Tuning a minibinder against a bacterial histidine kinase

The starting design is an 82-residue minibinder that rests its first and third helices on a Roseobacteraceae histidine kinase, possibly just one domain of it. All structures and outcomes here are computed, not measured in an assay.

Target: MTKVLICEDEALVALDLQMILEDAGFDVVGSYPSVSKAMSALALMKPDLAVLDVRLADGEVFPVADQLKEMGVGIIFHSGHLVKGDITNTFPDAECCMKPVAPGTLIGALKRLQTLDPALPG

Starting binder: PSREEVFREILRRFYKWLRRQKEGDKEALIRLIAGMVKEFGVSDEDMEQIARLFYLQMAIHFGEVVSERDVQEVIEEVRSRL

Modelled complex:
Amino acid sequence: MTKVLICEDEALVALDLQMILEDAGFDVVGSYPSVSKAMSALALMKPDLAVLDVRLADGEVFPVADQLKEMGVGIIFHSGHLVKGDITNTFPDAECCMKPVAPGTLIGALKRLQTLDPALPG
Amino acid sequence: PSREEVFREILRRFYKWLRRQKEGDKEALIRLIAGMVKEFGVSDEDMEQIARLFYLQMAIHFGEVVSERDVQEVIEEVRSRL
């Protein structure tokens, strides 16, 4: 079962994302409201994919995204504002979705990332 | 139950209800939310977040574009039924 990590500081939105993913057959291995907690988790485990809010309780998610990219983890950014150009330049393989995300849109993005991961290097 | 356990149950009920809908029935959604908020004793702040998320998710589900005014109207309608 594909392992997904969530970074989102709003509890209702985090649970919405988790339930959408679990219903689609993904294994949500953790949901973290802060950069510090997410980085601590990544020291102990590697997810297959990650869904990241750009802004967390203790800052922007980019240190987490940098670590995930280095680990070869597929990234979806889940943002409430338009920073796609900036994110696209730094994370060209990442998917971007606006908040709130339609379940089909989120699942489609995850499946595109899965196809790249198994069929292509890294 | 914890706040997270309440949110999880409310989300489960919303998506079960949404799967049965043929169209974006705003009045039915307002009744659903108000009923759950009363049942679980949800705070006004959490009620606002629930109403906003569910209305936007219903709108997305049916391919509808809604304004911030529409969202605020749903919130006030839920509040009026508490």
């Amino acid at each position: 079962m594909t392992k997904v990590l969530i970074c989102e500081d709003e509890a209702l939105v985090a649970l919405d994302l988790q339930m959408i993913l679990e219903d689609a057959g993904f294994d949500v291995v953790g949901s973290y409201p802060s950069v510090s907690k997410a980085m601590s988790a990544l020291a102990l485990m590697k997810p297959d994919l990650a869904v990241l809010d750009v802004r967390l309780a203790d800052g922007e998610v980019f240190p987490v995204a940098d670590q995930l990219k280095e680990m070869g983890v597929g990234i979806i950014f889940h943002s409430g504002h338009l920073v796609k150009g900036d994110i696209t330049n730094t994370f060209p393989d990442a998917e971007c979705c606006m908040k709130p995300v339609a379940p089909g849109t989120l699942i489609g993005a995850l499946k595109r990332l899965q196809t790249l991961d198994p069929a292509l290097p890294g | 139950p914890s706040r997270e356990e309440v949110f999880r149950e409310i989300l489960r009920r919303f998506y079960k209800w949404l799967r049965r809908q043929k169209e974006g029935d705003k009045e039915a959604l307002i009744r659903l939310i108000a009923g759950m908020v009363k049942e679980f004793g949800v705070s006004d702040e959490d009620m606002e977040q629930i109403a906003r998320l569910f209305y936007l998710q219903m709108a997305i589900h049916f391919g509808e574009v809604v304004s911030e005014r529409d969202v605020q109207e749903v919130i006030e309608e839920v509040r009026s039924r508490l």

Both helices meet the target's helical stretch around Leu12 and Asp16, and the third also reaches its Pro100 loop. Below, residues belong to the binder unless marked as the target's.

Q: Phe7 packs against target Ala11, Leu12 and Leu15, and Tyr15 hydrogen-bonds to target Asp16. Do glutamine in place of Phe7 and phenylalanine in place of Tyr15 damage the interface?

A: Yes, predicted binding suffers greatly, and no reliable pose emerges. Losing either the hydrophobic ring or the hydroxyl could be responsible.

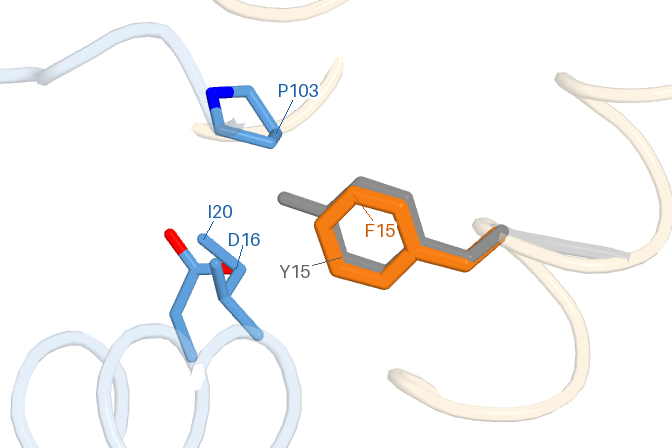
Phenylalanine in place of Tyr15, overlaid on the starting pose near target Asp16, with the old side chain gray, the new orange and target residues blue. Only one of the repeated predictions is pictured each time, with dashes for its possible hydrogen bonds; the text follows the consensus of the predictions, so the two can differ.

Q: Ile50 touches target Leu12, and Leu56 touches target Pro100. Would phenylalanine in place of Ile50 and tryptophan in place of Leu56 hurt the binder's grip?

A: Yes, they weaken modelled binding. Both rings keep those contacts, but Gln57 loses its hydrogen bond to target Asp16, perhaps displaced by the added bulk.

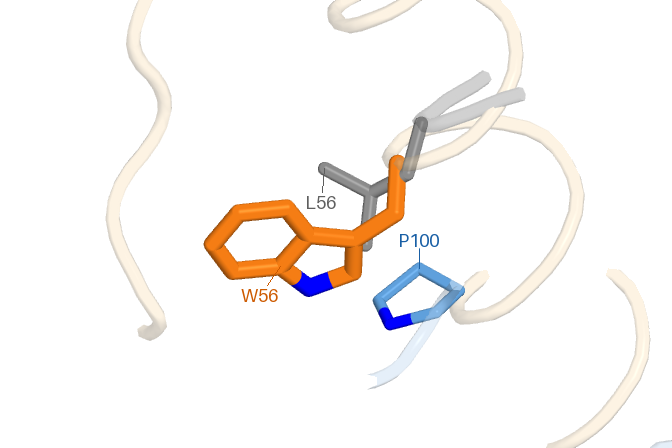
Tryptophan in place of Leu56, beside target Pro100.

Q: Tyr15 and Gln57 both hydrogen-bond to target Asp16, and Gln57 also to the target's Val101 backbone. Is there any benefit from methionine in place of Tyr15 and leucine in place of Gln57?

A: None. They are a large predicted liability, with no dependable pose. Neither side chain donates hydrogen bonds, which probably strands the aspartate's charge.

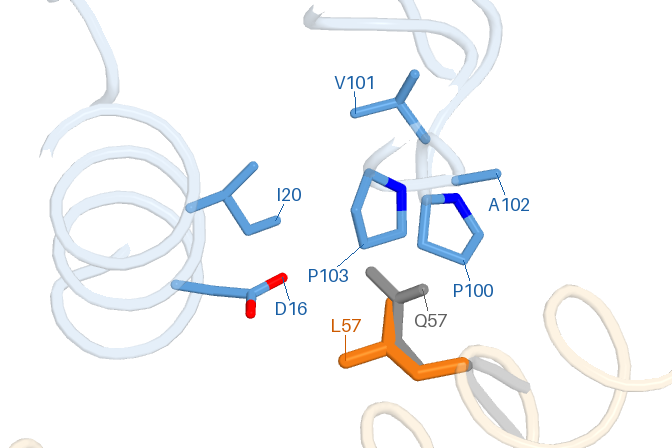
Leucine in place of Gln57, overlaid on the starting pose near target Asp16 and Val101.

Q: Leu11 nestles among target Leu12, Leu15, Asp16 and Met19, while Leu56 meets target Pro100. Where does a variant with glutamine in place of Leu11 and methionine in place of Leu56 land?

A: Far below the starting design, and the prediction cannot settle on a pose. A polar amide likely suits Leu11's greasy surroundings poorly.

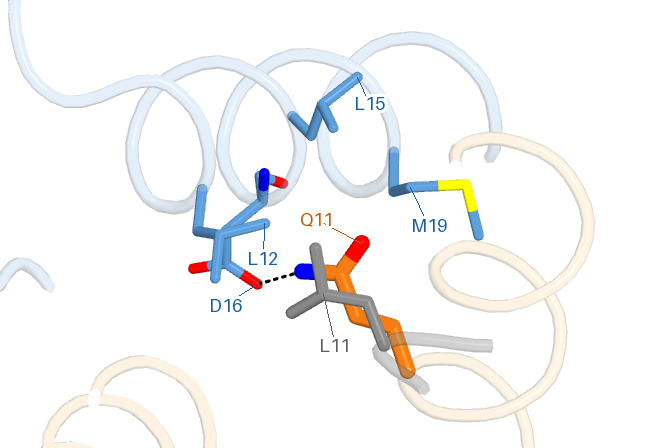
Glutamine in place of Leu11, among target Leu12, Leu15, Asp16 and Met19.

Q: Arg8 touches target Met19 and forms a salt bridge with target Glu22, and Ile50 contacts target Leu12. Would valine in place of Arg8 and leucine in place of Ile50 leave binding unaffected?

A: No, predicted binding drops. Leu50 keeps its contact, while Val8 touches only target Leu15. Arginine's lost reach and charge may matter.

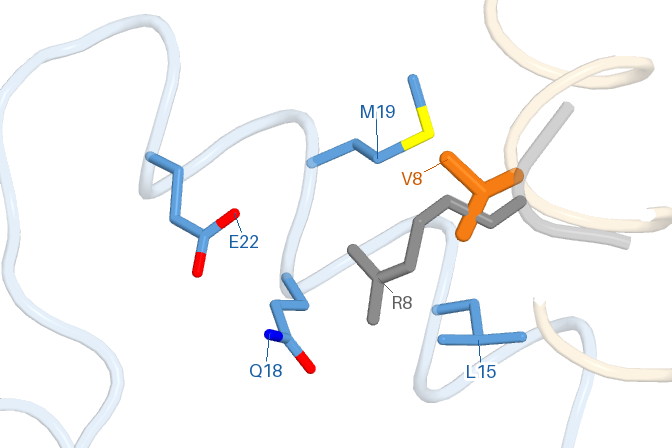
Valine in place of Arg8, near target Leu15, Met19 and Glu22.

Q: Gly24 lies in a loop without steady target contact, and Leu56 rests on target Pro100. Do serine in place of Gly24 and glutamine in place of Leu56 damage the interface?

A: No, they likely benefit binding, and this variant becomes the current lead. Gln56 still meets the proline and Ser24 makes no lasting contact, so the contacts leave the gain unexplained.

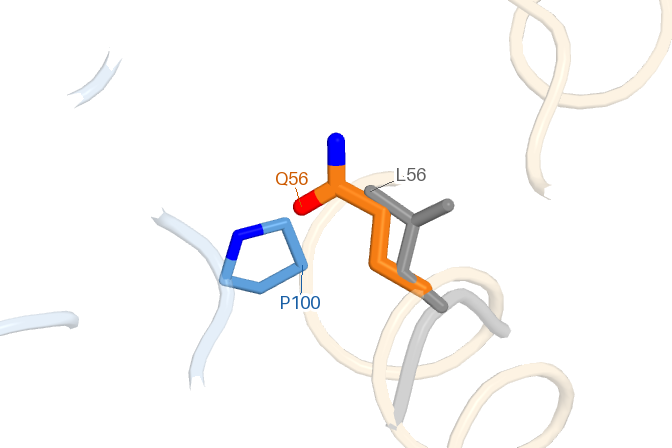
Glutamine in place of Leu56, beside target Pro100.

Q: Leu11 sits against the target's hydrophobic patch, and Gln49 grazes target Glu10 and Leu12. Would asparagine in place of each hurt the grip?

A: Yes, expected binding weakens sharply, with no trustworthy pose. Again, a polar residue at position 11 is the likelier culprit.

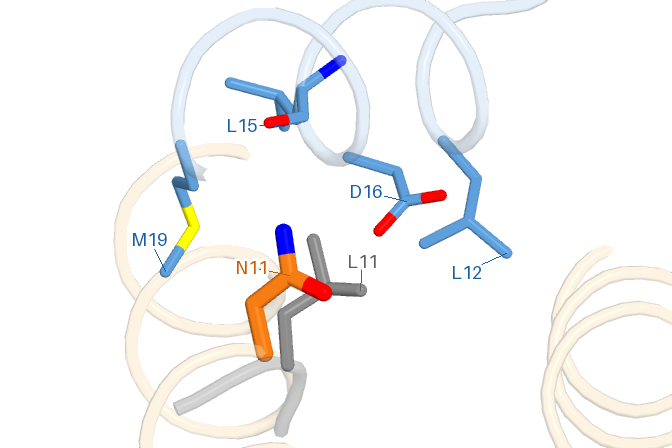
Asparagine in place of Leu11, overlaid on the lead's pose near target Leu12, Leu15 and Met19.

Q: Tyr15 bonds to target Asp16, and Gln49 brushes target Glu10 and Leu12. Is anything gained from methionine in place of Tyr15 and glutamate in place of Gln49?

A: Nothing. The predicted cost is large and the pose uncertain. Methionine cannot replace the hydrogen bond, and glutamate may repel target Glu10.

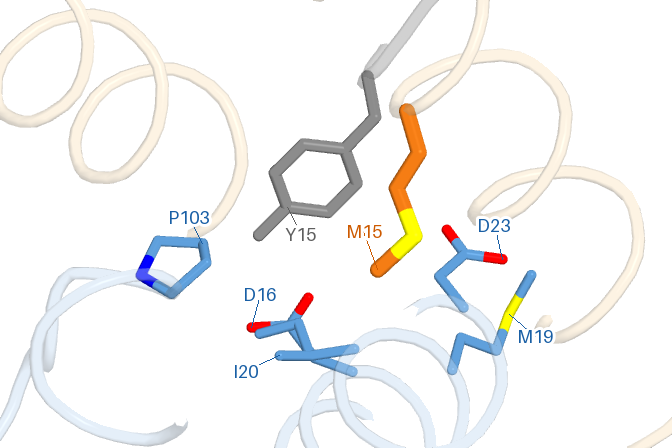
Methionine in place of Tyr15, near target Asp16 and Ile20.

Q: Ile60 packs against target Pro100 and Ala102, and Tyr15 holds target Asp16. Where does a variant with phenylalanine in place of Tyr15 and alanine in place of Ile60 land?

A: Far below the current lead, in a shifted predicted pose. Phe15 lies against target Leu12, Val13 and Asp16, while Ala60 only skims target Glu10. Arg12 and Arg19 gain salt bridges to target Asp23 and Asp16, respectively, but Glu4 and Phe7 leave target Leu15. The hydroxyl and the larger side chain plausibly helped anchor the original orientation.

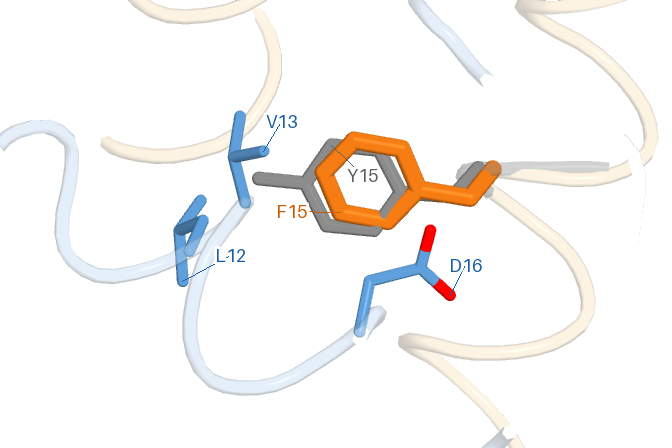
Phenylalanine in place of Tyr15, with the binders superposed near target Leu12, Val13 and Asp16.

Q: Phe7 and Leu11 together cover target Leu12 and Leu15. Would asparagine in place of both leave binding unaffected?

A: No, computed binding falls steeply, and no convincing pose remains. Short polar side chains probably cannot bury those leucines.

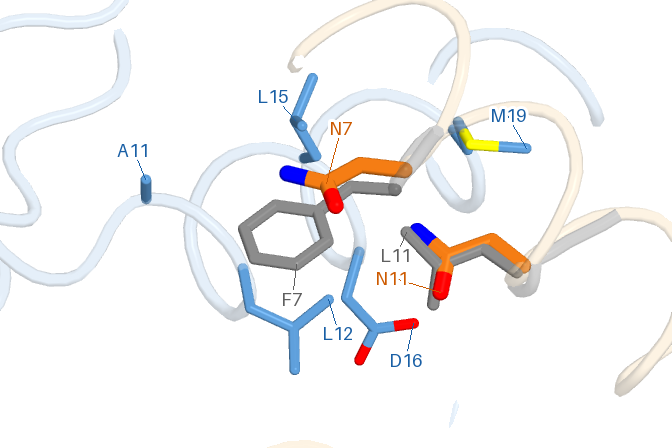
Asparagine in place of Phe7 and Leu11, overlaid on the lead's pose near target Leu12 and Leu15.

Q: In the current lead, Arg8 touches target Leu15 and Ile50 touches target Leu12. Do leucine in place of Arg8 and methionine in place of Ile50 damage the interface?

A: Yes, predicted binding suffers badly, without a credible pose. Both newcomers are hydrophobic, like those partners, so the contacts offer no clear explanation.

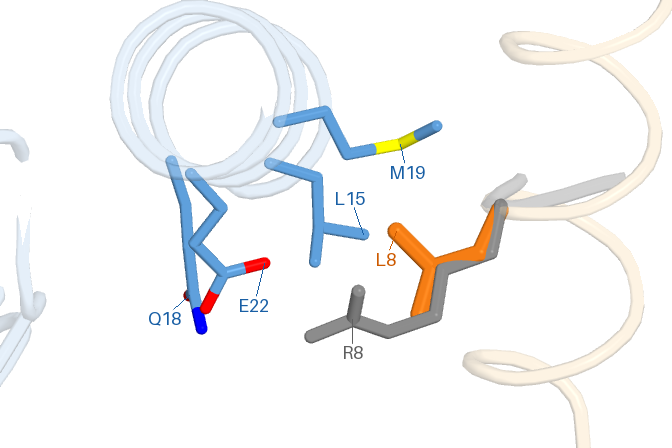
Leucine in place of Arg8, overlaid on the lead's pose near target Leu15 and Glu22.

Q: Glu48 has no steady target contact, and Ile60 meets target Pro100 and Ala102. Would glutamine in place of Glu48 and leucine in place of Ile60 hurt the grip?

A: No, they improve modelled binding, and the variant takes the lead. Leu60 adds target Val101 to those contacts, while Gln48 stays clear. A better loop fit could help, as could less negative charge near an acidic target.

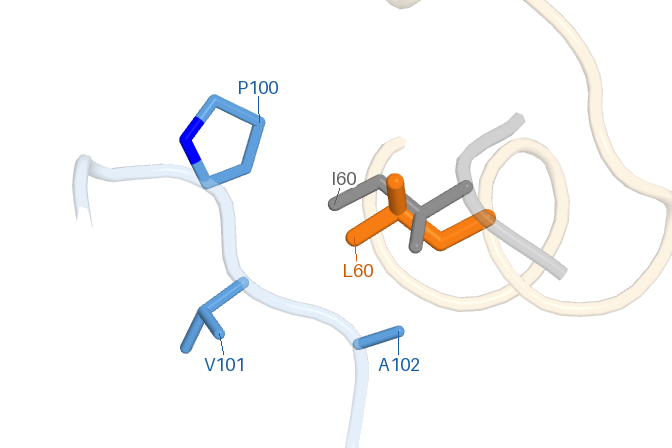
Leucine in place of Ile60, beside target Pro100, Val101 and Ala102.

Q: Leu32, on the second helix, makes no steady target contact, and Gln57 hydrogen-bonds to target Asp16. Is there any benefit from phenylalanine in place of Leu32 and arginine in place of Gln57?

A: Neither benefit nor harm is predicted, so the current lead stays. Phe32 remains off the interface. Arg57 forms a salt bridge with target Asp16 and bonds to the target's Val101 backbone, but Leu60 loses target Val101 and Ala102, possibly offsetting that.

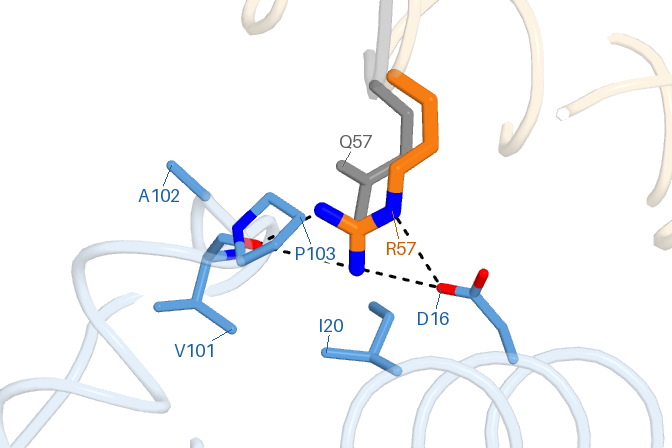
Arginine in place of Gln57, near target Asp16 and Val101.

Q: Tyr15 bonds to target Asp16, and Gln49 grazes target Leu12. Where does a variant with tryptophan in place of Tyr15 and isoleucine in place of Gln49 land?

A: About on par in predicted binding, so the current lead stands. Trp15 keeps the hydrogen bond and reaches target Pro103, while Ile49 packs against target Glu10 and Leu12. Tryptophan's ring NH apparently supplies the donor that phenylalanine and methionine lack.

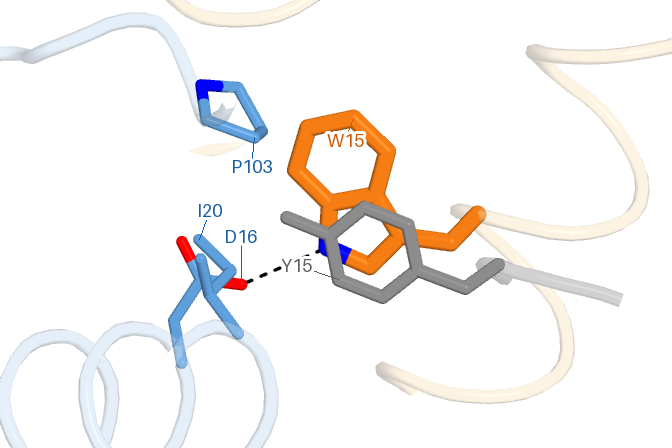
Tryptophan in place of Tyr15, near target Asp16 and Pro103.

Q: Phe7 spans target Ala11, Leu12 and Leu15, and Arg12 brushes target Met19. Would isoleucine in place of Phe7 and glycine in place of Arg12 leave binding unaffected?

A: No, predicted binding declines, although Arg8 gains a hydrogen bond to target Gln18. Ile7 reaches only target Leu15, and Gly12 still skims target Met19. Reduced coverage may be responsible, and glycine could also loosen the helix.

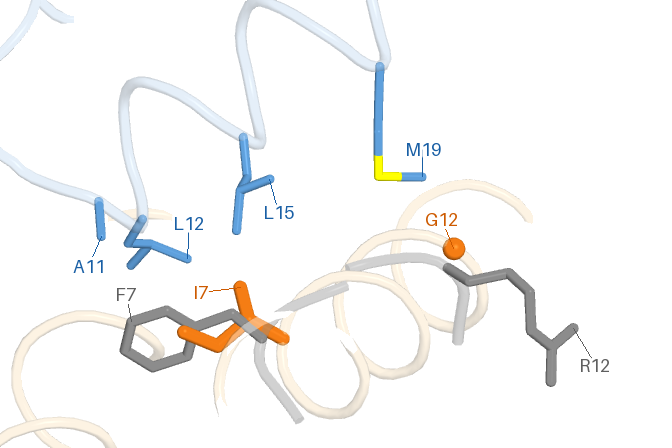
Isoleucine in place of Phe7 and glycine in place of Arg12, near target Ala11, Leu12, Leu15 and Met19.

Q: Gln49 lightly touches target Leu12, and Gln57 bonds to target Asp16. Do lysine in place of Gln49 and arginine in place of Gln57 damage the interface?

A: No, they likely benefit binding, giving a new lead. Lys49 forms a salt bridge with target Glu10, and Arg57 engages target Asp16 and the Val101 backbone. Tyr15 keeps its hydrogen bond but loses its packing, and Leu60 retains only target Pro100. Since Arg57 with Phe32 was neutral, Lys49 may make the difference, though neither is tested alone.

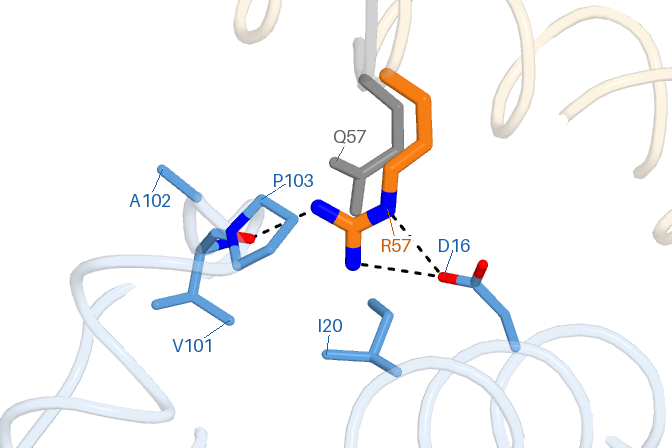
Arginine in place of Gln57, beside target Asp16 and Val101.

That variant is the best overall, with a confidently modelled interface and far better predicted binding than the start. It carries Ser24, Gln48, Lys49, Gln56, Arg57 and Leu60.

Final binder: PSREEVFREILRRFYKWLRRQKESDKEALIRLIAGMVKEFGVSDEDMQKIARLFYQRMALHFGEVVSERDVQEVIEEVRSRL

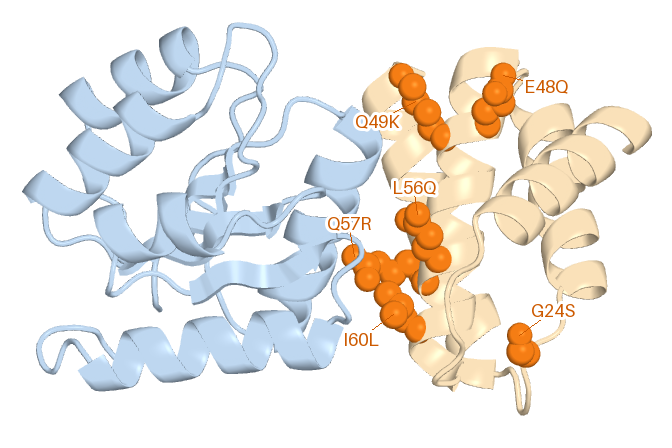
The final complex, with the target pale blue, the binder pale orange and side chains that differ from the start as orange spheres.

Because mutations come in pairs, each position's role is inferred. The predictions favor hydrophobic cover for target Leu12, Leu15 and Met19, supplied by Phe7, Leu11, Ile50 and Leu53. They favor an aromatic hydrogen-bond donor at position 15 and arginine at 57 for target Asp16, lysine at 49 for target Glu10, and Gln56 and Leu60 against target Pro100. They argue against polar residues at 7 or 11, removing the donors around target Asp16, shrinking position 60, or replacing Arg8 and Ile50 together.